# Mutating a nanobody against glutathione S-transferase GstB

Target, GstB from Hyphomicrobiales: MRRLWGRLNSVNVQKAVWALDEAGLPYERVEAGGAHGVVDDPAYRRLNPNGLVPTLEEDGFVLWESNAILRHIARRAGPLALPADPQGAARIDQWLDWQATSFTPAMRDAFWQLYRAPATERDHAAVQASLARTEPLAAILDAHLKGRDFVVGTSVSIADIALACAAHRWLHLPVERVGRPEMTRWLAGLAGRPAAARALGEPIG

Starting nanobody, numbered sequentially along its chain: QVQLQESGGGLVQAGGSLRLSCAASGNIRSLYIVGWYRQAPGKEREFVAAIPKFEEPAYADSVKGRFTISRDNAKNTVYLQMNSLKPEDTAVYYCASIGVVYWGQGTQVTVSS

The two are predicted to dock like this:
Amino acid sequence: MRRLWGRLNSVNVQKAVWALDEAGLPYERVEAGGAHGVVDDPAYRRLNPNGLVPTLEEDGFVLWESNAILRHIARRAGPLALPADPQGAARIDQWLDWQATSFTPAMRDAFWQLYRAPATERDHAAVQASLARTEPLAAILDAHLKGRDFVVGTSVSIADIALACAAHRWLHLPVERVGRPEMTRWLAGLAGRPAAARALGEPIG
Amino acid sequence: QVQLQESGGGLVQAGGSLRLSCAASGNIRSLYIVGWYRQAPGKEREFVAAIPKFEEPAYADSVKGRFTISRDNAKNTVYLQMNSLKPEDTAVYYCASIGVVYWGQGTQVTVSS
């Protein structure tokens, strides 16, 4: 039995939900984090000592870190299988690490201030600094996507999943941005997939 | 909830033009990206064009230069102007909100040779 802990409006839970659905792997999703609580309970902390979501349980195996969960899924044969060649697999790792260490962190303050902070306490300078950090990163992804339907290779991969969840957040912030037509085209193309539609169906927040 | 309603489809000769409309109602504040997709008989649904609320539109390569997506925020309506139509553009065209998954019912476009 496979269980995924996490509220669906978490960007990191969306990555895992999309990957499980895309791979056709059955699971039960259990609400956790945010208003649902649970993540501070001692039982949960024994599964995930960080008190964060997602956490994957799979027949007694427990795994946290959303990109680790994606890699775990991608080691199976099937639609998300890693490329057999080491350089293809390395390209996927490159984008996963870049998503986790650069792209999503850059937009974090803008997201927090615009969606989580009370409007009367909103720090507009923090928003602008976050947008300024994110713009050159968005340019990198947009330029890479010219002539490509997928981030790596000719079919959807976990690199697409991780980056699309982040790009979805970026493109839905209520701010003016430099236009990124290749990113918009790529995200729109992926969003039509049933697994993507289910994963991204919650408003960001 | 968001509701999307397509209109403007029909029969047109090759080289002709049509303008599709996608009228949005409900919680439209969440409509940041609206897109057009199409599905020909026996084929998978494919992306045509998308327009973010604050950014320039994006297009599939097969329609660039022929199709124009635009947005009238006062009317909560997204348009797809389709020029220089070809028989291979024949499909049911669907409007969708990207990220919050609502699809319209579809509108048939038939391009005769």
């Amino acid at each position: 039995m496979r269980r995924l802990w996490g509220r669906l409006n978490s960007v990191n839970v969306q990555k895992a939900v999309w990957a499980l659905d895309e791979a056709g792997l059955p699971y039960e999703r259990v609400e956790a984090g945010g208003a649902h609580g649970v993540v501070d309970d001692p039982a949960y902390r024994r599964l995930n000592p960080n008190g964060l979501v997602p956490t994957l349980e799979e027949d007694g195996f427990v795994l946290w870190e959303s990109n680790a969960i994606l890699r775990h899924i991608a080691r199976r044969a099937g639609p998300l299988a890693l490329p057999a060649d080491p350089q293809g697999a390395a390209r996927i790792d490159q984008w996963l690490d870049w998503q986790a260490t650069s792209f999503t962190p850059a937009m974090r303050d803008a997201f927090w201030q615009l969606y989580r902070a009370p409007a009367t306490e909103r720090d507009h300078a923090a928003v602008q600094a976050s947008l300024a950090r994110t713009e050159p990163l968005a340019a990198i992804l947009d330029a890479h996507l010219k002539g490509r339907d997928f981030v790596v290779g000719t079919s959807v991969s976990i690199a697409d999943i991780a980056l699309a969840c982040a790009a979805h957040r970026w493109l839905h912030l209520p701010v003016e941005r430099v236009g990124r037509p290749e990113m918009t085209r790529w995200l729109a193309g992926l969003a039509g997939r049933p697994a993507a539609a289910r994963a991204l169906g919650e408003p960001i927040g | 909830q968001v509701q999307l309603q397509e209109s403007g489809g029909g029969l047109v000769q090759a080289g002709g033009s049509l303008r599709l409309s996608c009228a949005a109602s409900g919680n439209i504040r969440s409509l940041y990206i609206v897109g057009w997709y199409r599905q020909a008989p026996g084929k998978e649904r494919e992306f045509v064009a998308a327009i973010p609320k604050f950014e320039e539109p994006a297009y599939a390569d097969s329609v660039k230069g022929r199709f124009t997506i635009s947005r009238d925020n006062a009317k909560n309506t997204v348009y797809l102007q389709m020029n220089s139509l070809k028989p291979e553009d024949t499909a049911v065209y669907y409007c969708a909100s990207i990220g919050v998954v609502y699809w319209g019912q579809g509108t048939q476009v038939t391009v005769s040779s």

All structures and binding effects described here were predicted by computer, and none was measured in a laboratory.

## 1. V101L

The V101L variant was predicted to bind about as well as the starting nanobody, which remained the reference. Valine at this CDR3 position rested against target A197, and leucine did the same. The extra carbon apparently found nothing new to hold.

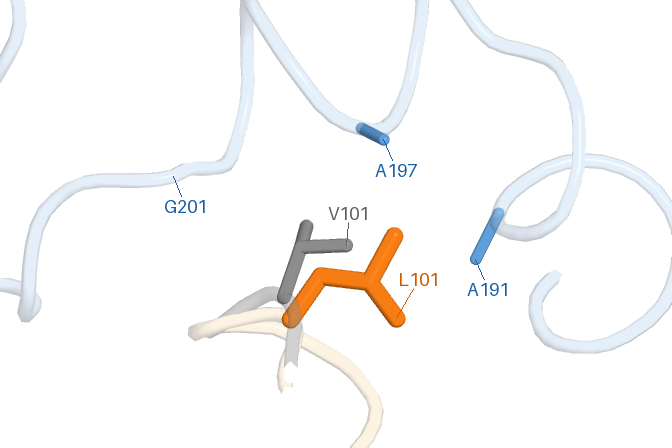
V101L beside target A191, A197 and G201, with the old side chain gray, the new one orange and target residues blue. Only one of the repeated predictions is pictured each time, with dashes for its possible hydrogen bonds; only those that persist from model to model count as bonds in the text.

## 2. Y32G

Y32G seemed to help predicted binding greatly. The CDR1 tyrosine had lain against target H172 and P174, whereas glycine only grazed H172. Contact is not always beneficial: the bulky ring may have kept the rest of the nanobody from settling well. This variant became the reference.

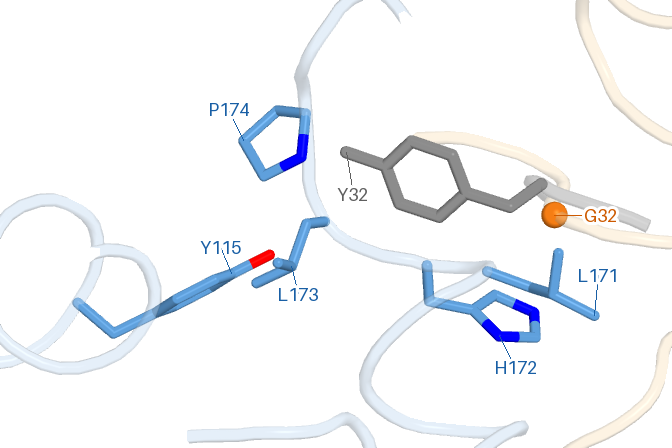
Y32G near target L171, H172 and P174.

## 3. P57M and I98T

When P57M and I98T were introduced, the modelled complex was far weaker, and both were discarded. In the reference, P57 in CDR2 brushed target P181, while I98 in CDR3 sat on target A188 and A191. The variant could not be placed reliably. A smaller, polar threonine may suit those alanines poorly, but losing the rigid proline could also have mattered.

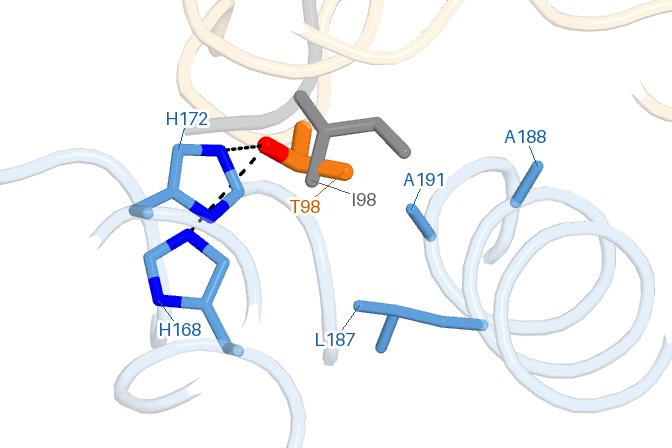
I98T near target H172, A188 and A191.

## 4. G32Y and F54Y

The predicted consequence of G32Y with F54Y was greatly weakened binding, so the reference stood. The restored Y32 leaned on target H172, and neither ring at CDR2 position 54 made lasting contact. Binder V100 gained target P203, but binder Y37, E56 and W103 lost their packing against target A188, P181 and G192, respectively. This fitted the idea that Y32 disturbed the wider interface, although F54Y was not tested alone.

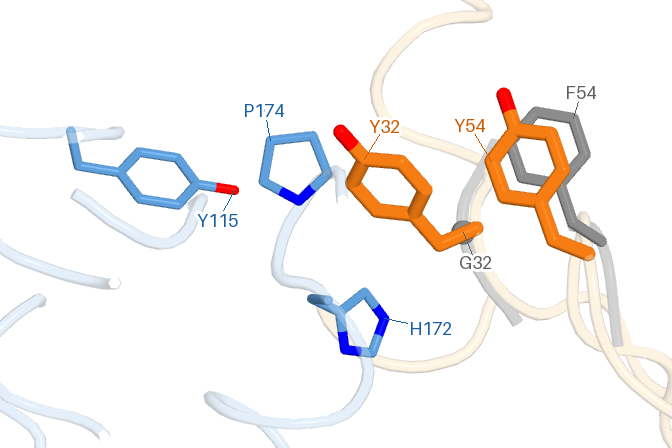
G32Y and F54Y with target Y115, H172 and P174.

## 5. E55R, E56F, Y59D and V101I

The variant carrying E55R, E56F, Y59D and V101I was predicted to bind far worse and was dropped. Binder E55 had formed a salt bridge with target R177, while E56, Y59 and V101 had touched target P181, R185 (lightly) and A197. No dependable structure emerged. Placing a positive charge opposite an arginine was a plausible cause, though any of the mutations could have contributed.

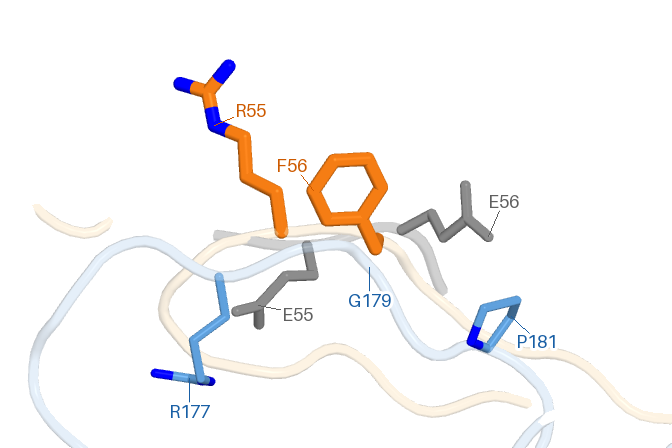
E55R and E56F near target R177, G179 and P181.

## 6. I33A

I33A appeared to hurt computed binding severely and was not kept. The CDR1 isoleucine had nestled against target L171 and H172, and with alanine the nanobody's position became uncertain. This single change suggested that I33 supplied important hydrophobic packing, beyond the reach of a methyl group.

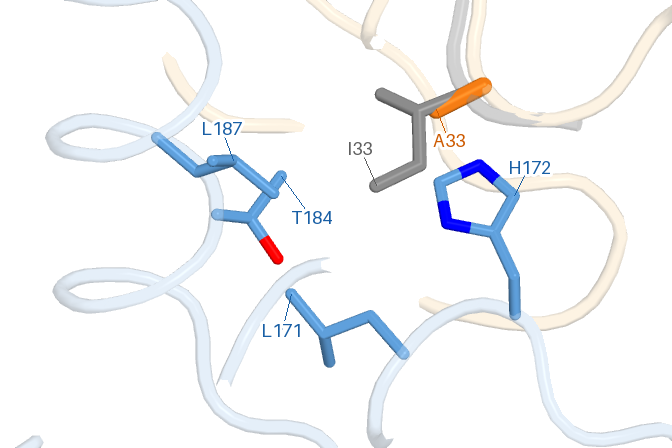
I33A, overlaid on the reference pose, with target L171, H172, T184 and L187.

## 7. A50W

With A50W in place, the predicted complex was far weaker, so alanine stayed. Binder A50, in CDR2, had just reached target T184 and A188 on one face of a helix. The variant had no well-defined binding mode, probably because the large indole ring did not fit the gap.

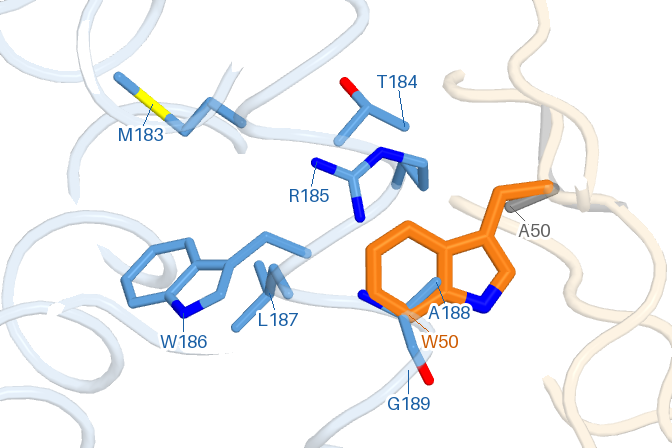
A50W, overlaid on the reference pose, with target T184, R185, L187 and A188.

## 8. I33H and G99T

Combining I33H and G99T greatly weakened predicted binding, and neither was retained. Binder I33 had contacted target L171 and H172, while G99 in CDR3 skimmed target H168 and L200 to E202. New contacts could not be assigned with confidence. A polar ring may have replaced isoleucine poorly, or branched threonine may have strained the loop.

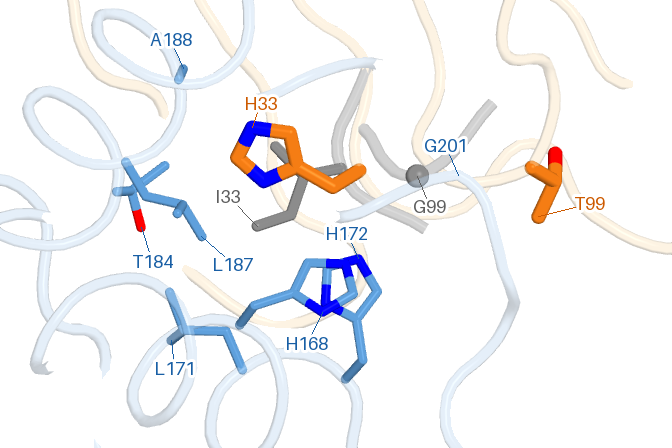
I33H and G99T, overlaid on the reference pose, with target H168, L171, H172 and G201.

## 9. E56I, P57Y, I98F and G99V

The variant with E56I, P57Y, I98F and G99V was expected to bind far worse and was set aside. Binder E56 and P57 had lain by target P181, I98 on target A188 and A191, and G99 near target L200. Added bulk in CDR3 might have crowded that surface, but without a trustworthy structure the cause remained open.

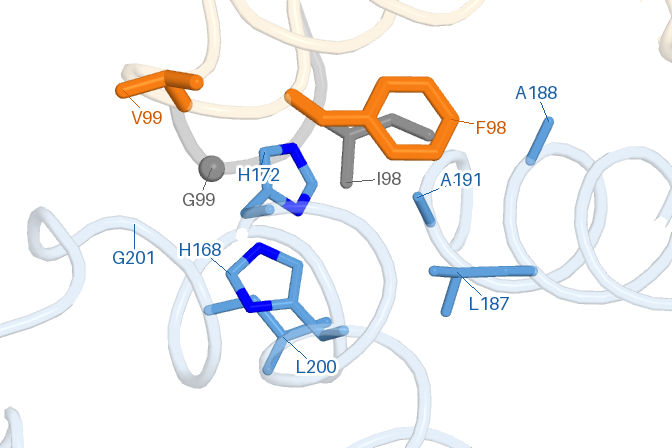
I98F and G99V near target H168, A188, A191 and L200.

## 10. A50L

A50L seemed to do great harm to predicted binding, leaving the reference unchanged. Alanine's light contact with target T184 and A188 again gave way to an uncertain arrangement. Since both leucine and tryptophan fared badly, binder position 50 probably had little spare room.

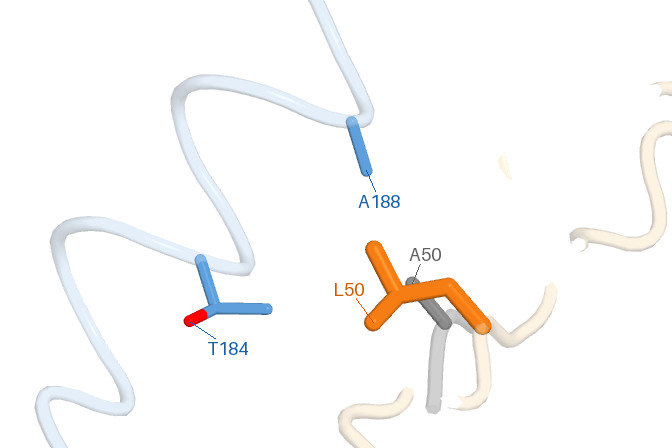
A50L beside target T184 and A188.

## 11. P52V, E56Q, A58L and G99L

When P52V, E56Q, A58L and G99L were introduced, the computed complex was far weaker, and the set was rejected. Binder P52, E56 and A58 had together covered target P181, T184 and R185, while G99 lay close to target H168 and L200. The variant found no convincing placement. Leucine may have been too large at 58 or 99, though neither change was isolated.

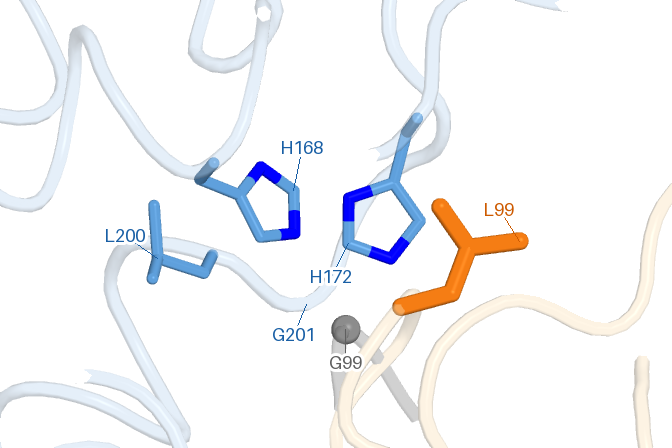
G99L near target H168, H172, L200 and G201.

## 12. E55Y

The predicted consequence of E55Y was weakened binding, so glutamate was kept. Tyrosine preserved the packing against target R177 and G179, added target L171, and hydrogen-bonded to target R177 and the W170 backbone, but the salt bridge disappeared. Binder F54 gained target P174 to E176, while binder F47 and E56 lost target G189 and P181, respectively. The new contacts apparently could not repay the lost charge pair and packing.

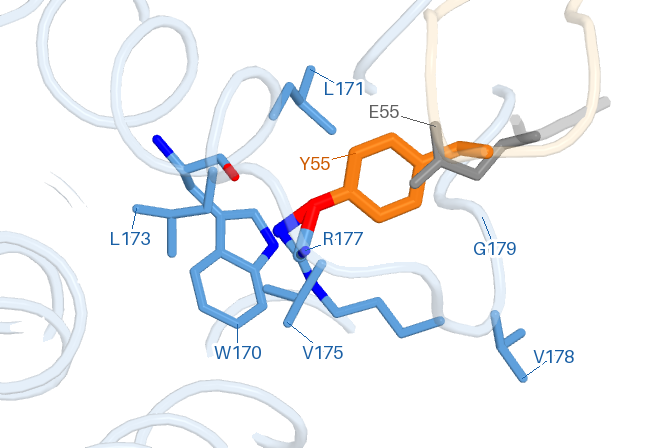
E55Y with target W170, L171, R177 and G179.

## 13. I33L and I98P

The I33L and I98P variant was predicted to bind far worse and went no further. Binder I33 had met target L171 and H172, and I98 target A188 and A191, but their replacements could not be located reliably. Leucine branches differently and proline restricts the backbone, so shape may have mattered as much as hydrophobicity.

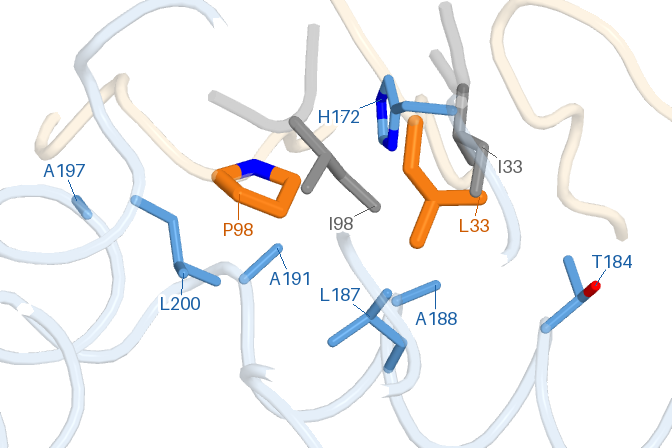
I33L and I98P near target H172, L187, A188 and A191.

## 14. I33N, Y59K, I98V and G99Q

Together, I33N, Y59K, I98V and G99Q appeared to hurt modelled binding badly, and the reference stood. No clear structure resulted. Asparagine removed hydrophobic surface facing target L171, lysine put a positive charge near target R185, valine shortened the side chain over target A188, and glutamine added bulk near target L200. Any of these could have been costly.

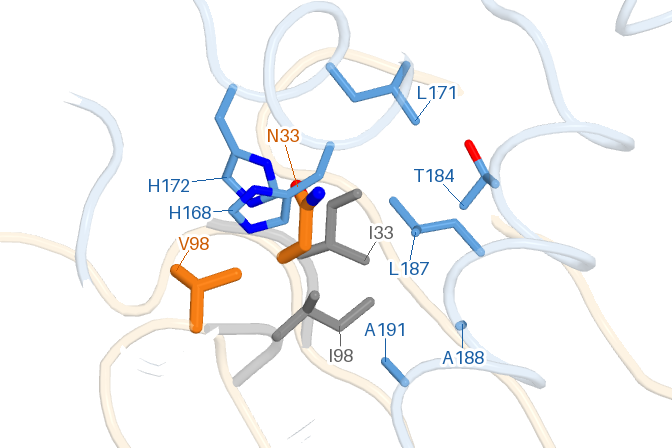
I33N and I98V, overlaid on the reference pose, with target L171, H172, A188 and A191.

## 15. P57K, Y59V, G99P and V101I

With P57K, Y59V, G99P and V101I, the predicted complex was weaker, and none was carried forward. Binder P99 pressed on target H168 and L200, which glycine had only skimmed, and K57 still brushed target P181. However, V59 and I101 no longer held target R185 and A197, and binder E56 lost target P181. Those losses may have outweighed the firmer contact at 99.

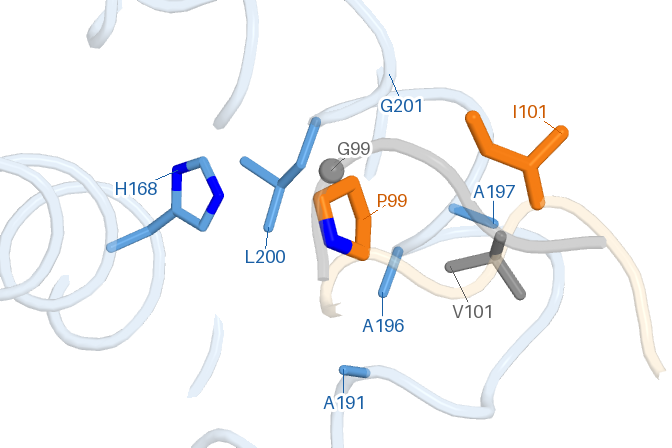
G99P and V101I near target H168, A197 and L200.

## 16. G32I, A58V, G99N and V101N

The predicted consequence of G32I, A58V, G99N and V101N was strengthened binding, making this variant the reference. Binder I32 and N99 both settled against target H172, where the glycines had offered little. V58 added target P181 to alanine's contacts with target T184 and R185, and N101 kept target A197.

Elsewhere, binder F54 gained target P174 to E176, while binder I33, F47 and P52 lost target L171, R185 and T184, respectively. Modest side chains may have filled gaps without crowding, but no single mutation could take the credit. Position 32 evidently did not have to be glycine.

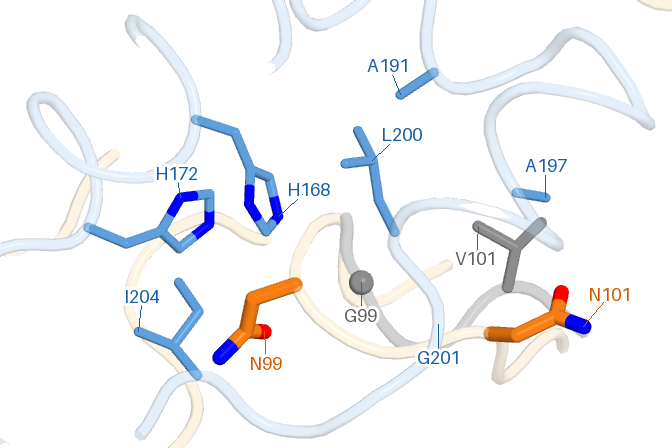
G99N and V101N near target H172, A197, G201 and I204.

## 17. I32K, I33V, F54Y and V100I

The variant with I32K, I33V, F54Y and V100I was computed to bind far worse and was discarded. Binder I32 and I33 had rested on target H172, F54 on target P174 to E176, and V100 lightly on target L200, G201 and P203. A new charge and a shorter side chain might have disrupted packing around target H172, but the structure was too uncertain to tell.

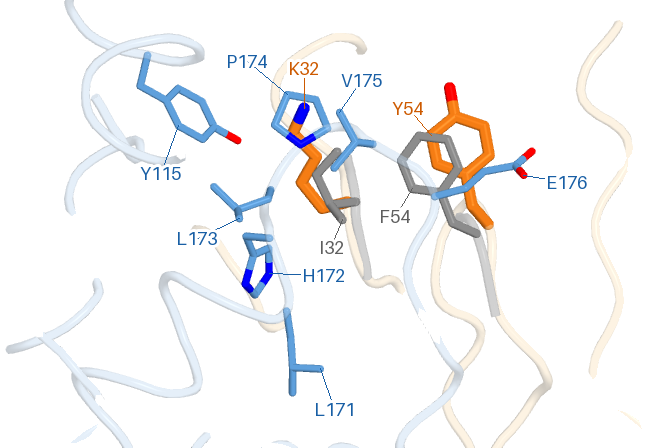
I32K and F54Y, overlaid on the reference pose, with target H172, P174, V175 and E176.

## 18. F54S and V100G

F54S with V100G seemed to help predicted binding, and both were kept. Serine gave up the ring's contacts with target P174 to E176, while G100 stayed in light touch with target L200 to P203. Binder I33 regained target L171, and framework R45 hydrogen-bonded to the backbone of target G192 as binder W103 left it. Contacts at the mutated positions did not explain the gain; less bulk perhaps let the nanobody seat itself better.

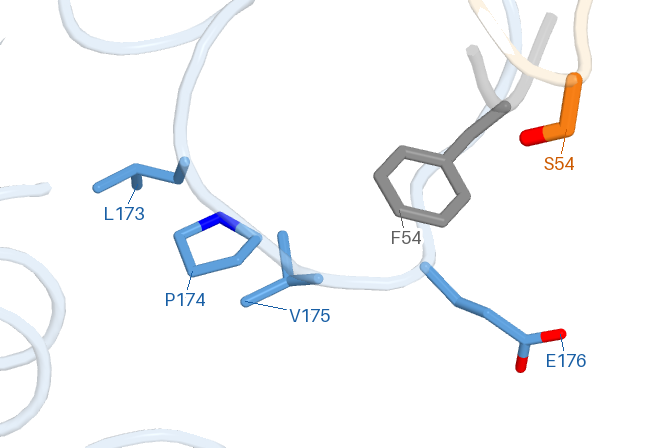
F54S near target P174, V175 and E176.

## The final design and what the target favors

The last variant was the best overall and was predicted to bind far better than the start, with a confidently modelled interface. It carried Y32I, F54S, A58V, G99N, V100G and V101N.

Final sequence: QVQLQESGGGLVQAGGSLRLSCAASGNIRSLIIVGWYRQAPGKEREFVAAIPKSEEPVYADSVKGRFTISRDNAKNTVYLQMNSLKPEDTAVYYCASINGNYWGQGTQVTVSS

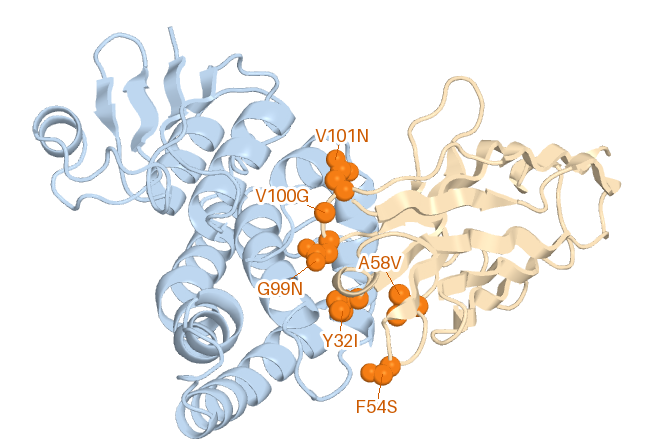
The whole final complex, with the target pale blue, the binder pale orange and side chains that differ from the start as orange spheres.

The predictions favored medium-sized aliphatic side chains against the target's helices. Binder I32, I33 and I98 gathered around target H172, with I33 also on target L171 and I98 on target A188 and A191. Binder V58 covered target P181, T184 and R185, and the framework aromatics Y37 and F47 both lay against target A188.

Around this core, the favored design used polar groups with specific partners. Binder E55 paired its negative charge with target R177. Binder Y37, R45, N99 and N101 hydrogen-bonded to the target backbone at A188, G192, I204 and A197, respectively. Small residues at binder positions 54 and 100 were favored as a pair.

The predictions argued most directly against tyrosine at binder position 32, large residues at 50, trimming I33 to alanine and trading the E55 salt bridge for tyrosine's contacts. Every variant that replaced I98 also fared far worse, though always alongside other mutations. Overall, a close fit without crowding appeared to matter more than simply adding contacts.